The starting design is a 126-residue nanobody modelled against an Lrp/AsnC family transcriptional regulator from Actinomycetota. It sits with CDR2 and CDR3 across two helical stretches of the target and the loops that follow them. Every structure and binding outcome here is a computational prediction, not an assay result.

Target sequence: MVRAYVLIKVESGRTRDIIELLRELPTVERADSVTGPIDIIALVNADDPRALADLIFRSVQTMQGVKETDTRIVVDG

Starting nanobody: EVQLLESGGGLVQAGDSLRLSCAASGRTSSLRTMGWFRQAPGKEREFVAAIHLRVNYTYYADSVKGRFTISRDNAKNTVYLQMNSLKPEDTAIYYCAADTSRDVLFFPSEDEYDYWGQGTQVTVSS

Predicted structure:
Amino acid sequence: MVRAYVLIKVESGRTRDIIELLRELPTVERADSVTGPIDIIALVNADDPRALADLIFRSVQTMQGVKETDTRIVVDG
Amino acid sequence: EVQLLESGGGLVQAGDSLRLSCAASGRTSSLRTMGWFRQAPGKEREFVAAIHLRVNYTYYADSVKGRFTISRDNAKNTVYLQMNSLKPEDTAIYYCAADTSRDVLFFPSEDEYDYWGQGTQVTVSS
């Protein structure tokens, strides 16, 4: 089980619909809109590192409106 | 099993509008995404637009963004494609597609869609 925070920048006006889409994924525990230079922080749980990579590269990064992602794997949580 | 039935195609003039409908029937409770693809004569089928059926999320091909709008009627298990400012290059057979996957979402790939309609012809003349 791999746990990570995914820091997401989105296009203006796309924060709400991207949060709602993220929350539909079984690997996403929560997704929140936050202040500062990052728009969304998602907490994700994947079965293994390949499943995490699939979530990030196939689903999150390909969502229309997502500009950048930065993934921080939990080391001690 | 899910069945998809497209309607609303036809012959129109450039600049006109047209609305396509796709009605889903059968085991529709498992559907997560519906979308539209199109295939012009002699070309490969290409993605047009998709909508998530549980949340307010839409996805558009660059070639139709701003002109086409995908929407849904949850009460009728029906998805619509409103096509405005039609151009001759929009001429194609338009296919409705549907997917049940929850794990990975990649809307533009036809390989992600398990169910397909028979298609409806849209012809846009100059």

Numbering runs sequentially along each chain, with no antibody scheme, and all mutations are in the binder. From CDR2, His52, Val55 and Tyr57 gather around the target's Leu21, joined by Leu105 and Phe107 from CDR3. Binder Tyr59 and Tyr60 meet target Gln64, Phe106 rests on target Thr62, and Glu112 forms a salt bridge with target Arg58. This is the initial working design.

The binder bearing tyrosine 57 to aspartate is predicted to engage the target far less tightly than the working design does. Tyr57 covers the target's Ile18, Leu21 and Met63 and hydrogen bonds to the backbone of its Gln64. With aspartate, no reliable pose emerges. A short, charged side chain is probably a poor cover for that greasy patch.

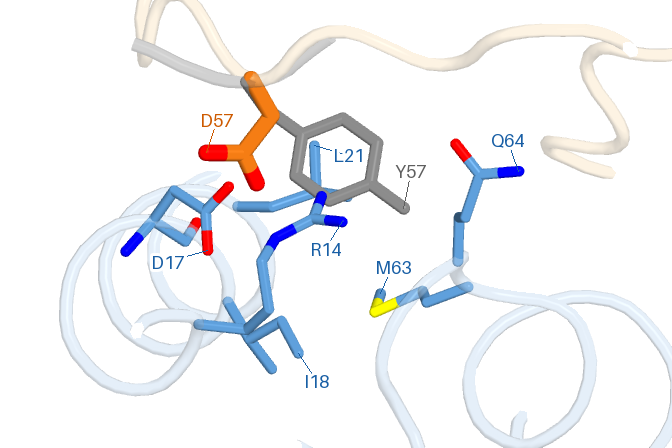
Tyrosine 57 to aspartate, overlaid on the earlier pose near target Ile18, Leu21, Met63 and Gln64, with the old side chain gray, the new one orange and target residues blue. Dashes in these pictures mark polar contacts in a single prediction; the text follows the consensus of the predictions, so the two can differ.

The tyrosine 57 to leucine variant shows a large loss in predicted affinity. Leucine is hydrophobic, yet this binder also fails to settle on the target. That suggests the site needs more than grease, perhaps tyrosine's reach, flat ring or hydroxyl.

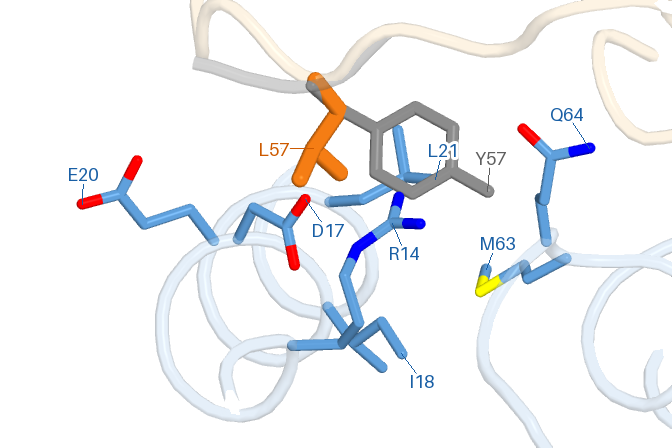
Tyrosine 57 to leucine, overlaid on the earlier pose near target Ile18, Leu21, Met63 and Gln64.

Modelled binding after arginine 54 to lysine, tyrosine 59 to glutamine and aspartate 103 to phenylalanine is stronger. Lys54 only grazes target Glu24, as the arginine did, and Gln59 takes over the packing on target Gln64. The clearest difference is that Asp103 hardly reached the target's Leu25 and Pro26, whereas Phe103 lies against Pro26. Aromatic rings pair well with proline, though the credit can't be divided among the mutations. All three enter the working design.

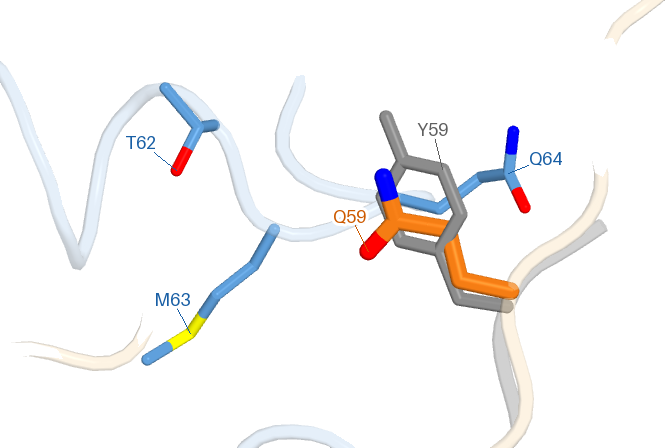
Tyrosine 59 to glutamine beside target Thr62, Met63 and Gln64.

Predicted affinity after asparagine 56 to serine, tyrosine 57 to phenylalanine and leucine 105 to glutamate is sharply reduced. No dependable pose remains. The changes shorten the binder's hydrogen-bonding partner for target Asp17, remove the Tyr57 hydroxyl, and put a charge where Leu105 touched the target's Leu21 and Leu25. Any of these could be costly, so this doesn't establish that the hydroxyl is essential.

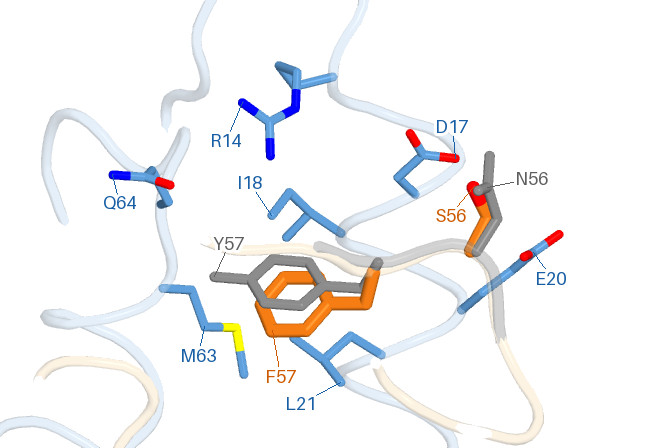
Tyrosine 57 to phenylalanine and asparagine 56 to serine, overlaid on the earlier pose near target Asp17, Ile18, Leu21 and Gln64.

One would expect the variant with lysine 54 to glutamate, tyrosine 57 to histidine and phenylalanine 106 to tryptophan to bind much more weakly than the working design. Its placement is uncertain. Glu54 would bring like charge near target Glu24, His57 offers Ile18 and Leu21 a smaller, more polar ring, and Trp106 adds bulk by the target's Arg58 and Thr62. Their separate effects are unknown.

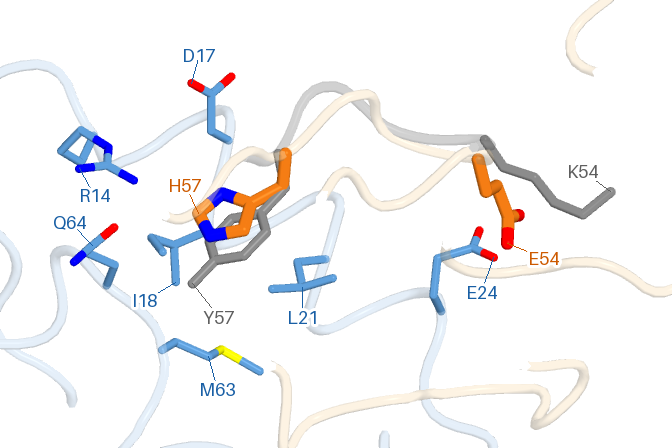
Tyrosine 57 to histidine and lysine 54 to glutamate, overlaid on the earlier pose near target Ile18, Leu21, Glu24 and Gln64.

The binder carrying arginine 32 to leucine, asparagine 56 to glutamine and glutamine 59 to aspartate is predicted to hold the target far less tightly. Again there is no convincing pose. Arg32 had no lasting contact, while Asn56 met target Asp17 and Gln59 met target Gln64. Lengthening one amide and swapping the other for a short acid may upset the CDR2 fit.

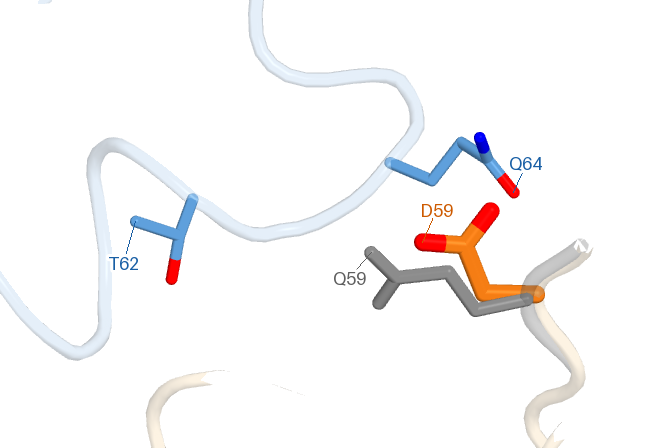
Glutamine 59 to aspartate, overlaid on the earlier pose beside target Thr62 and Gln64.

The asparagine 56 to glycine variant shows a gain in computed affinity. Position 56 gives up both its hydrogen bond and its packing with target Asp17, but its neighbours benefit. Binder Lys54 now packs against Glu24, Tyr57 reaches Asp17, and the Thr58 backbone hydrogen bonds to target Arg14. Glycine tolerates backbone angles that most residues can't, and it plausibly lets the loop seat better. The working design keeps Gly56.

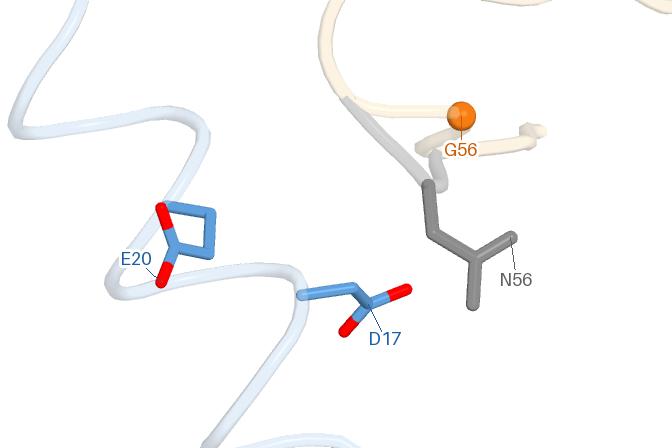
Asparagine 56 to glycine near target Asp17 and Glu20.

Binding after glutamine 59 to threonine is predicted to be weaker. In the current working design, Gln59 packs on target Gln64 and hydrogen bonds to the backbone of target Thr62. Threonine keeps the packing and hydrogen bonds to Gln64, but loses the Thr62 link, presumably because it is too short.

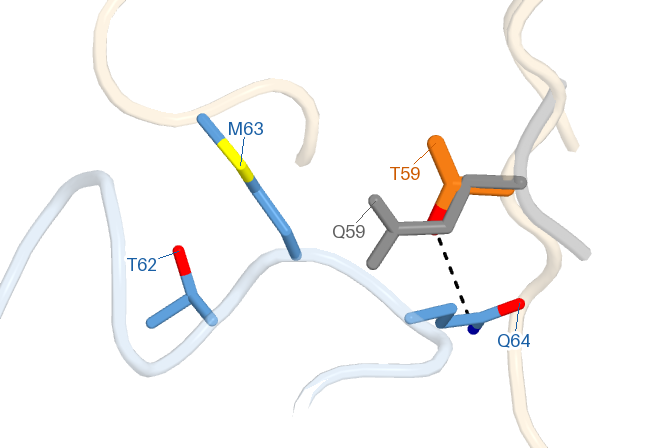
Glutamine 59 to threonine beside target Thr62, Met63 and Gln64.

Modelled affinity after valine 55 to arginine is greatly reduced. Val55 nestles against the target's Glu20, Leu21 and Glu24. Those acids might seem to invite arginine, but no trustworthy pose results. The likely problem is fitting a long side chain into a space that suits a compact one.

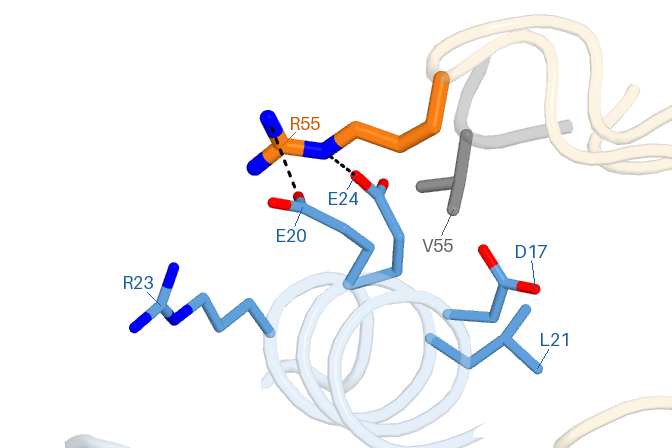
Valine 55 to arginine near target Glu20, Leu21 and Glu24.

One would expect the valine 55 to methionine variant to bind far more weakly than the working design. Methionine preserves the nonpolar character next to target Leu21, yet it also leaves the binder without a settled position. Taken with arginine, this points to size or shape as the constraint.

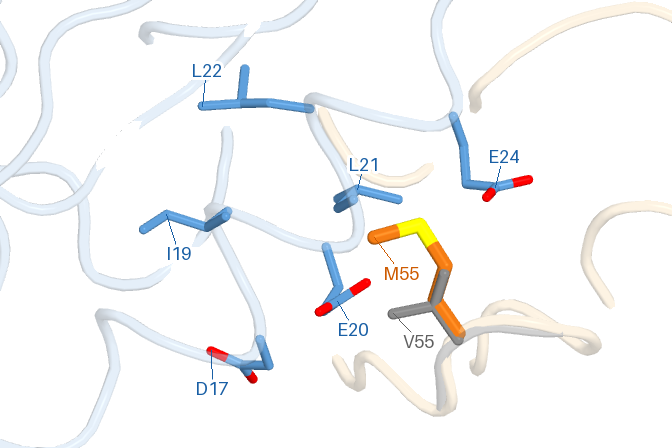
Valine 55 to methionine, overlaid on the earlier pose near target Glu20, Leu21 and Glu24.

The binder with tyrosine 57 to glutamine is predicted to engage the target much less tightly. Gln57 keeps contact with target Leu21 and the hydrogen bond to the Gln64 backbone. It packs on Gln64 too, but loses Asp17 and Met63, and the pose shifts. Binder Arg32 and His52 make new contacts with target Glu24, while Val55 leaves it and Lys54 moves its salt bridge from Glu24 to Glu20. These new contacts apparently can't replace the seating that tyrosine provides.

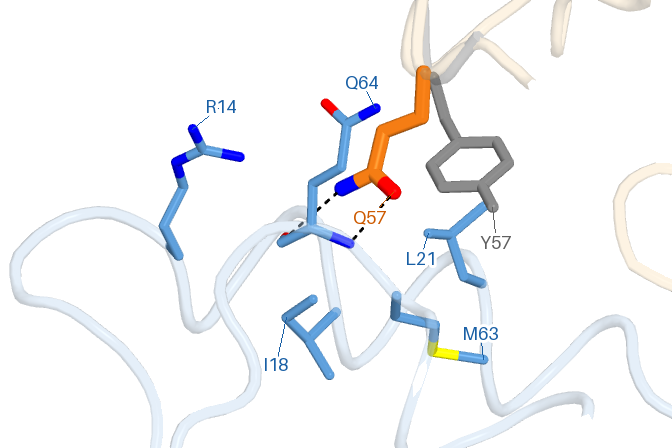
Tyrosine 57 to glutamine, with the old binder overlaid on the new pose near target Ile18, Leu21, Met63 and Gln64.

Combining threonine 58 to valine, phenylalanine 106 to leucine and glutamate 112 to asparagine gives a loss in predicted affinity. Val58 retains the backbone hydrogen bond to target Arg14, and Leu106 touches the target's Arg58 as well as Thr62. Neutral Asn112, however, loses the salt bridge to Arg58. That is the most obvious cost, though it isn't tested alone.

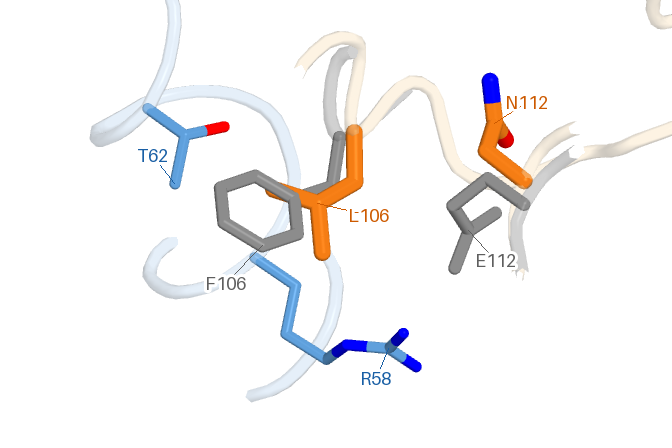
Phenylalanine 106 to leucine and glutamate 112 to asparagine beside target Arg58 and Thr62.

Computed binding after lysine 54 to leucine, arginine 102 to serine and valine 104 to isoleucine is much weaker. The variant has no clear pose. Leucine can't keep Lys54's salt bridge to target Glu24, serine removes another positive charge at the fringe of that residue, and isoleucine enlarges a side chain resting on target Arg58. Lost charge pairing is a reasonable suspect, as is crowding.

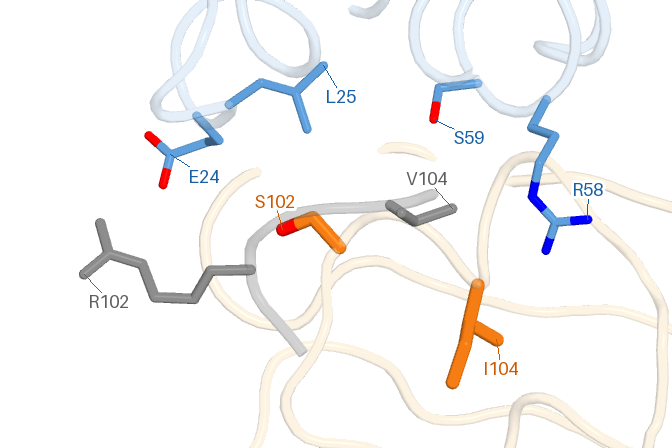
Arginine 102 to serine and valine 104 to isoleucine, overlaid on the earlier pose near target Glu24, Leu25, Arg58 and Ser59.

Predicted affinity after leucine 31 to isoleucine, arginine 32 to valine and leucine 105 to phenylalanine is improved. Neither CDR1 position makes a steady contact before or after. Phe105 keeps leucine's packing on the target's Leu21 and Leu25 and its backbone hydrogen bond to Ser59, and it also reaches Glu24. The broader ring probably covers this surface better, although indirect help from CDR1 is possible. All three mutations are carried forward.

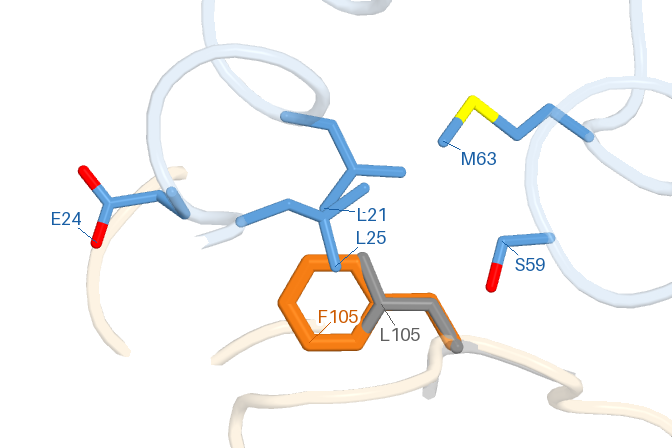
Leucine 105 to phenylalanine among target Leu21, Glu24, Leu25 and Ser59.

One would expect the variant with lysine 54 to arginine, glutamine 59 to tyrosine and phenylalanine 106 to methionine to bind more weakly than the working design. Arg54 preserves the packing and salt bridge with target Glu24. Tyr59 still rests on target Gln64 but lacks glutamine's hydrogen bonds to the Thr62 and Gln64 backbones, and Met106 trades target Thr62 for Arg58. The looser hold around Thr62 may explain the drop.

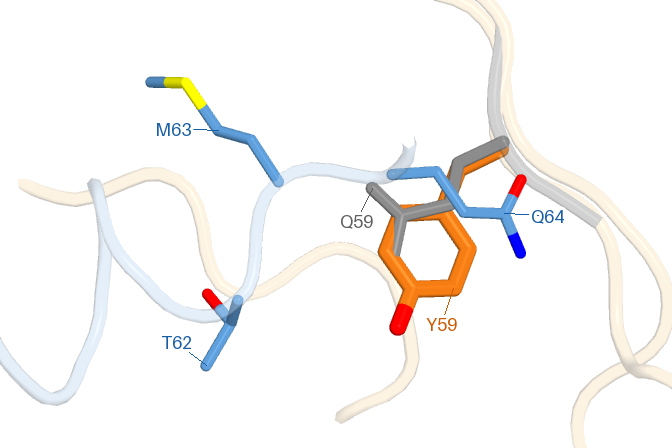
Glutamine 59 to tyrosine beside target Thr62, Met63 and Gln64.

The binder bearing lysine 54 to arginine, valine 104 to threonine and phenylalanine 105 to leucine is predicted to engage the target less tightly. Arg54 again keeps the Glu24 contacts, and position 104 is marginal with either side chain. Leu105 holds on to the target's Leu21, Leu25 and Ser59 but falls short of Glu24. This fits a preference for the ring without isolating it.

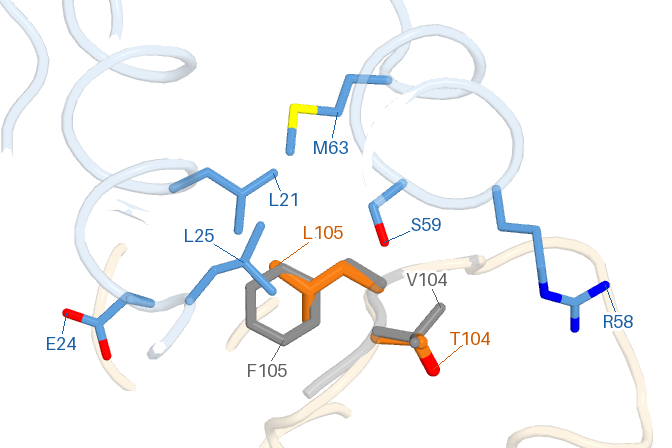
Phenylalanine 105 to leucine and valine 104 to threonine near target Leu21, Glu24, Leu25 and Ser59.

The best design overall carries Ile31, Val32, Lys54, Gly56, Gln59, Phe103 and Phe105. It is predicted to bind far better than the start, with moderate confidence in the modelled interface.

Final nanobody: EVQLLESGGGLVQAGDSLRLSCAASGRTSSIVTMGWFRQAPGKEREFVAAIHLKVGYTQYADSVKGRFTISRDNAKNTVYLQMNSLKPEDTAIYYCAADTSRFVFFFPSEDEYDYWGQGTQVTVSS

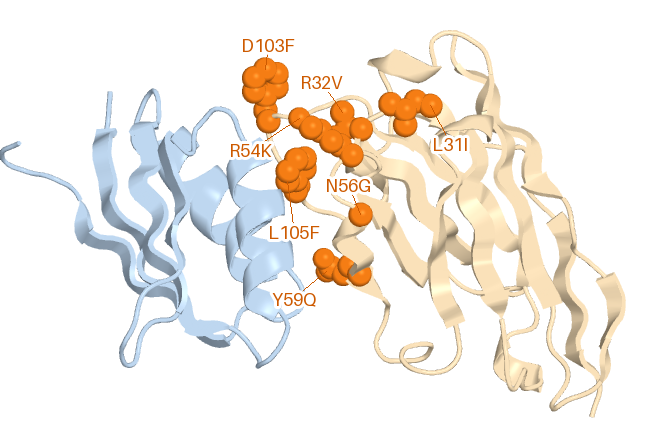
The whole final complex, with the target pale blue, the binder pale orange and side chains that differ from the start as orange spheres.

For this target, the predictions favor nonpolar and aromatic cover over Leu21, Leu25 and Pro26, supplied by the binder's His52, Tyr57, Phe103, Phe105 and Phe107. In CDR2 they favor tyrosine at 57, compact valine at 55, glycine at 56, and glutamine at 59 to reach the target backbone at Thr62 and Gln64. Around that core, the best model has binder Phe106 on Thr62, Lys54 paired with Glu24 and Glu112 paired with target Arg58. Support for those three, and for the rings at 103 and 105, comes only from combined mutations.

The predictions argue most clearly against replacing binder Tyr57, putting a long side chain at 55 or shortening Gln59. More tentatively, they discourage a charge at 105 and the removal of either salt bridge.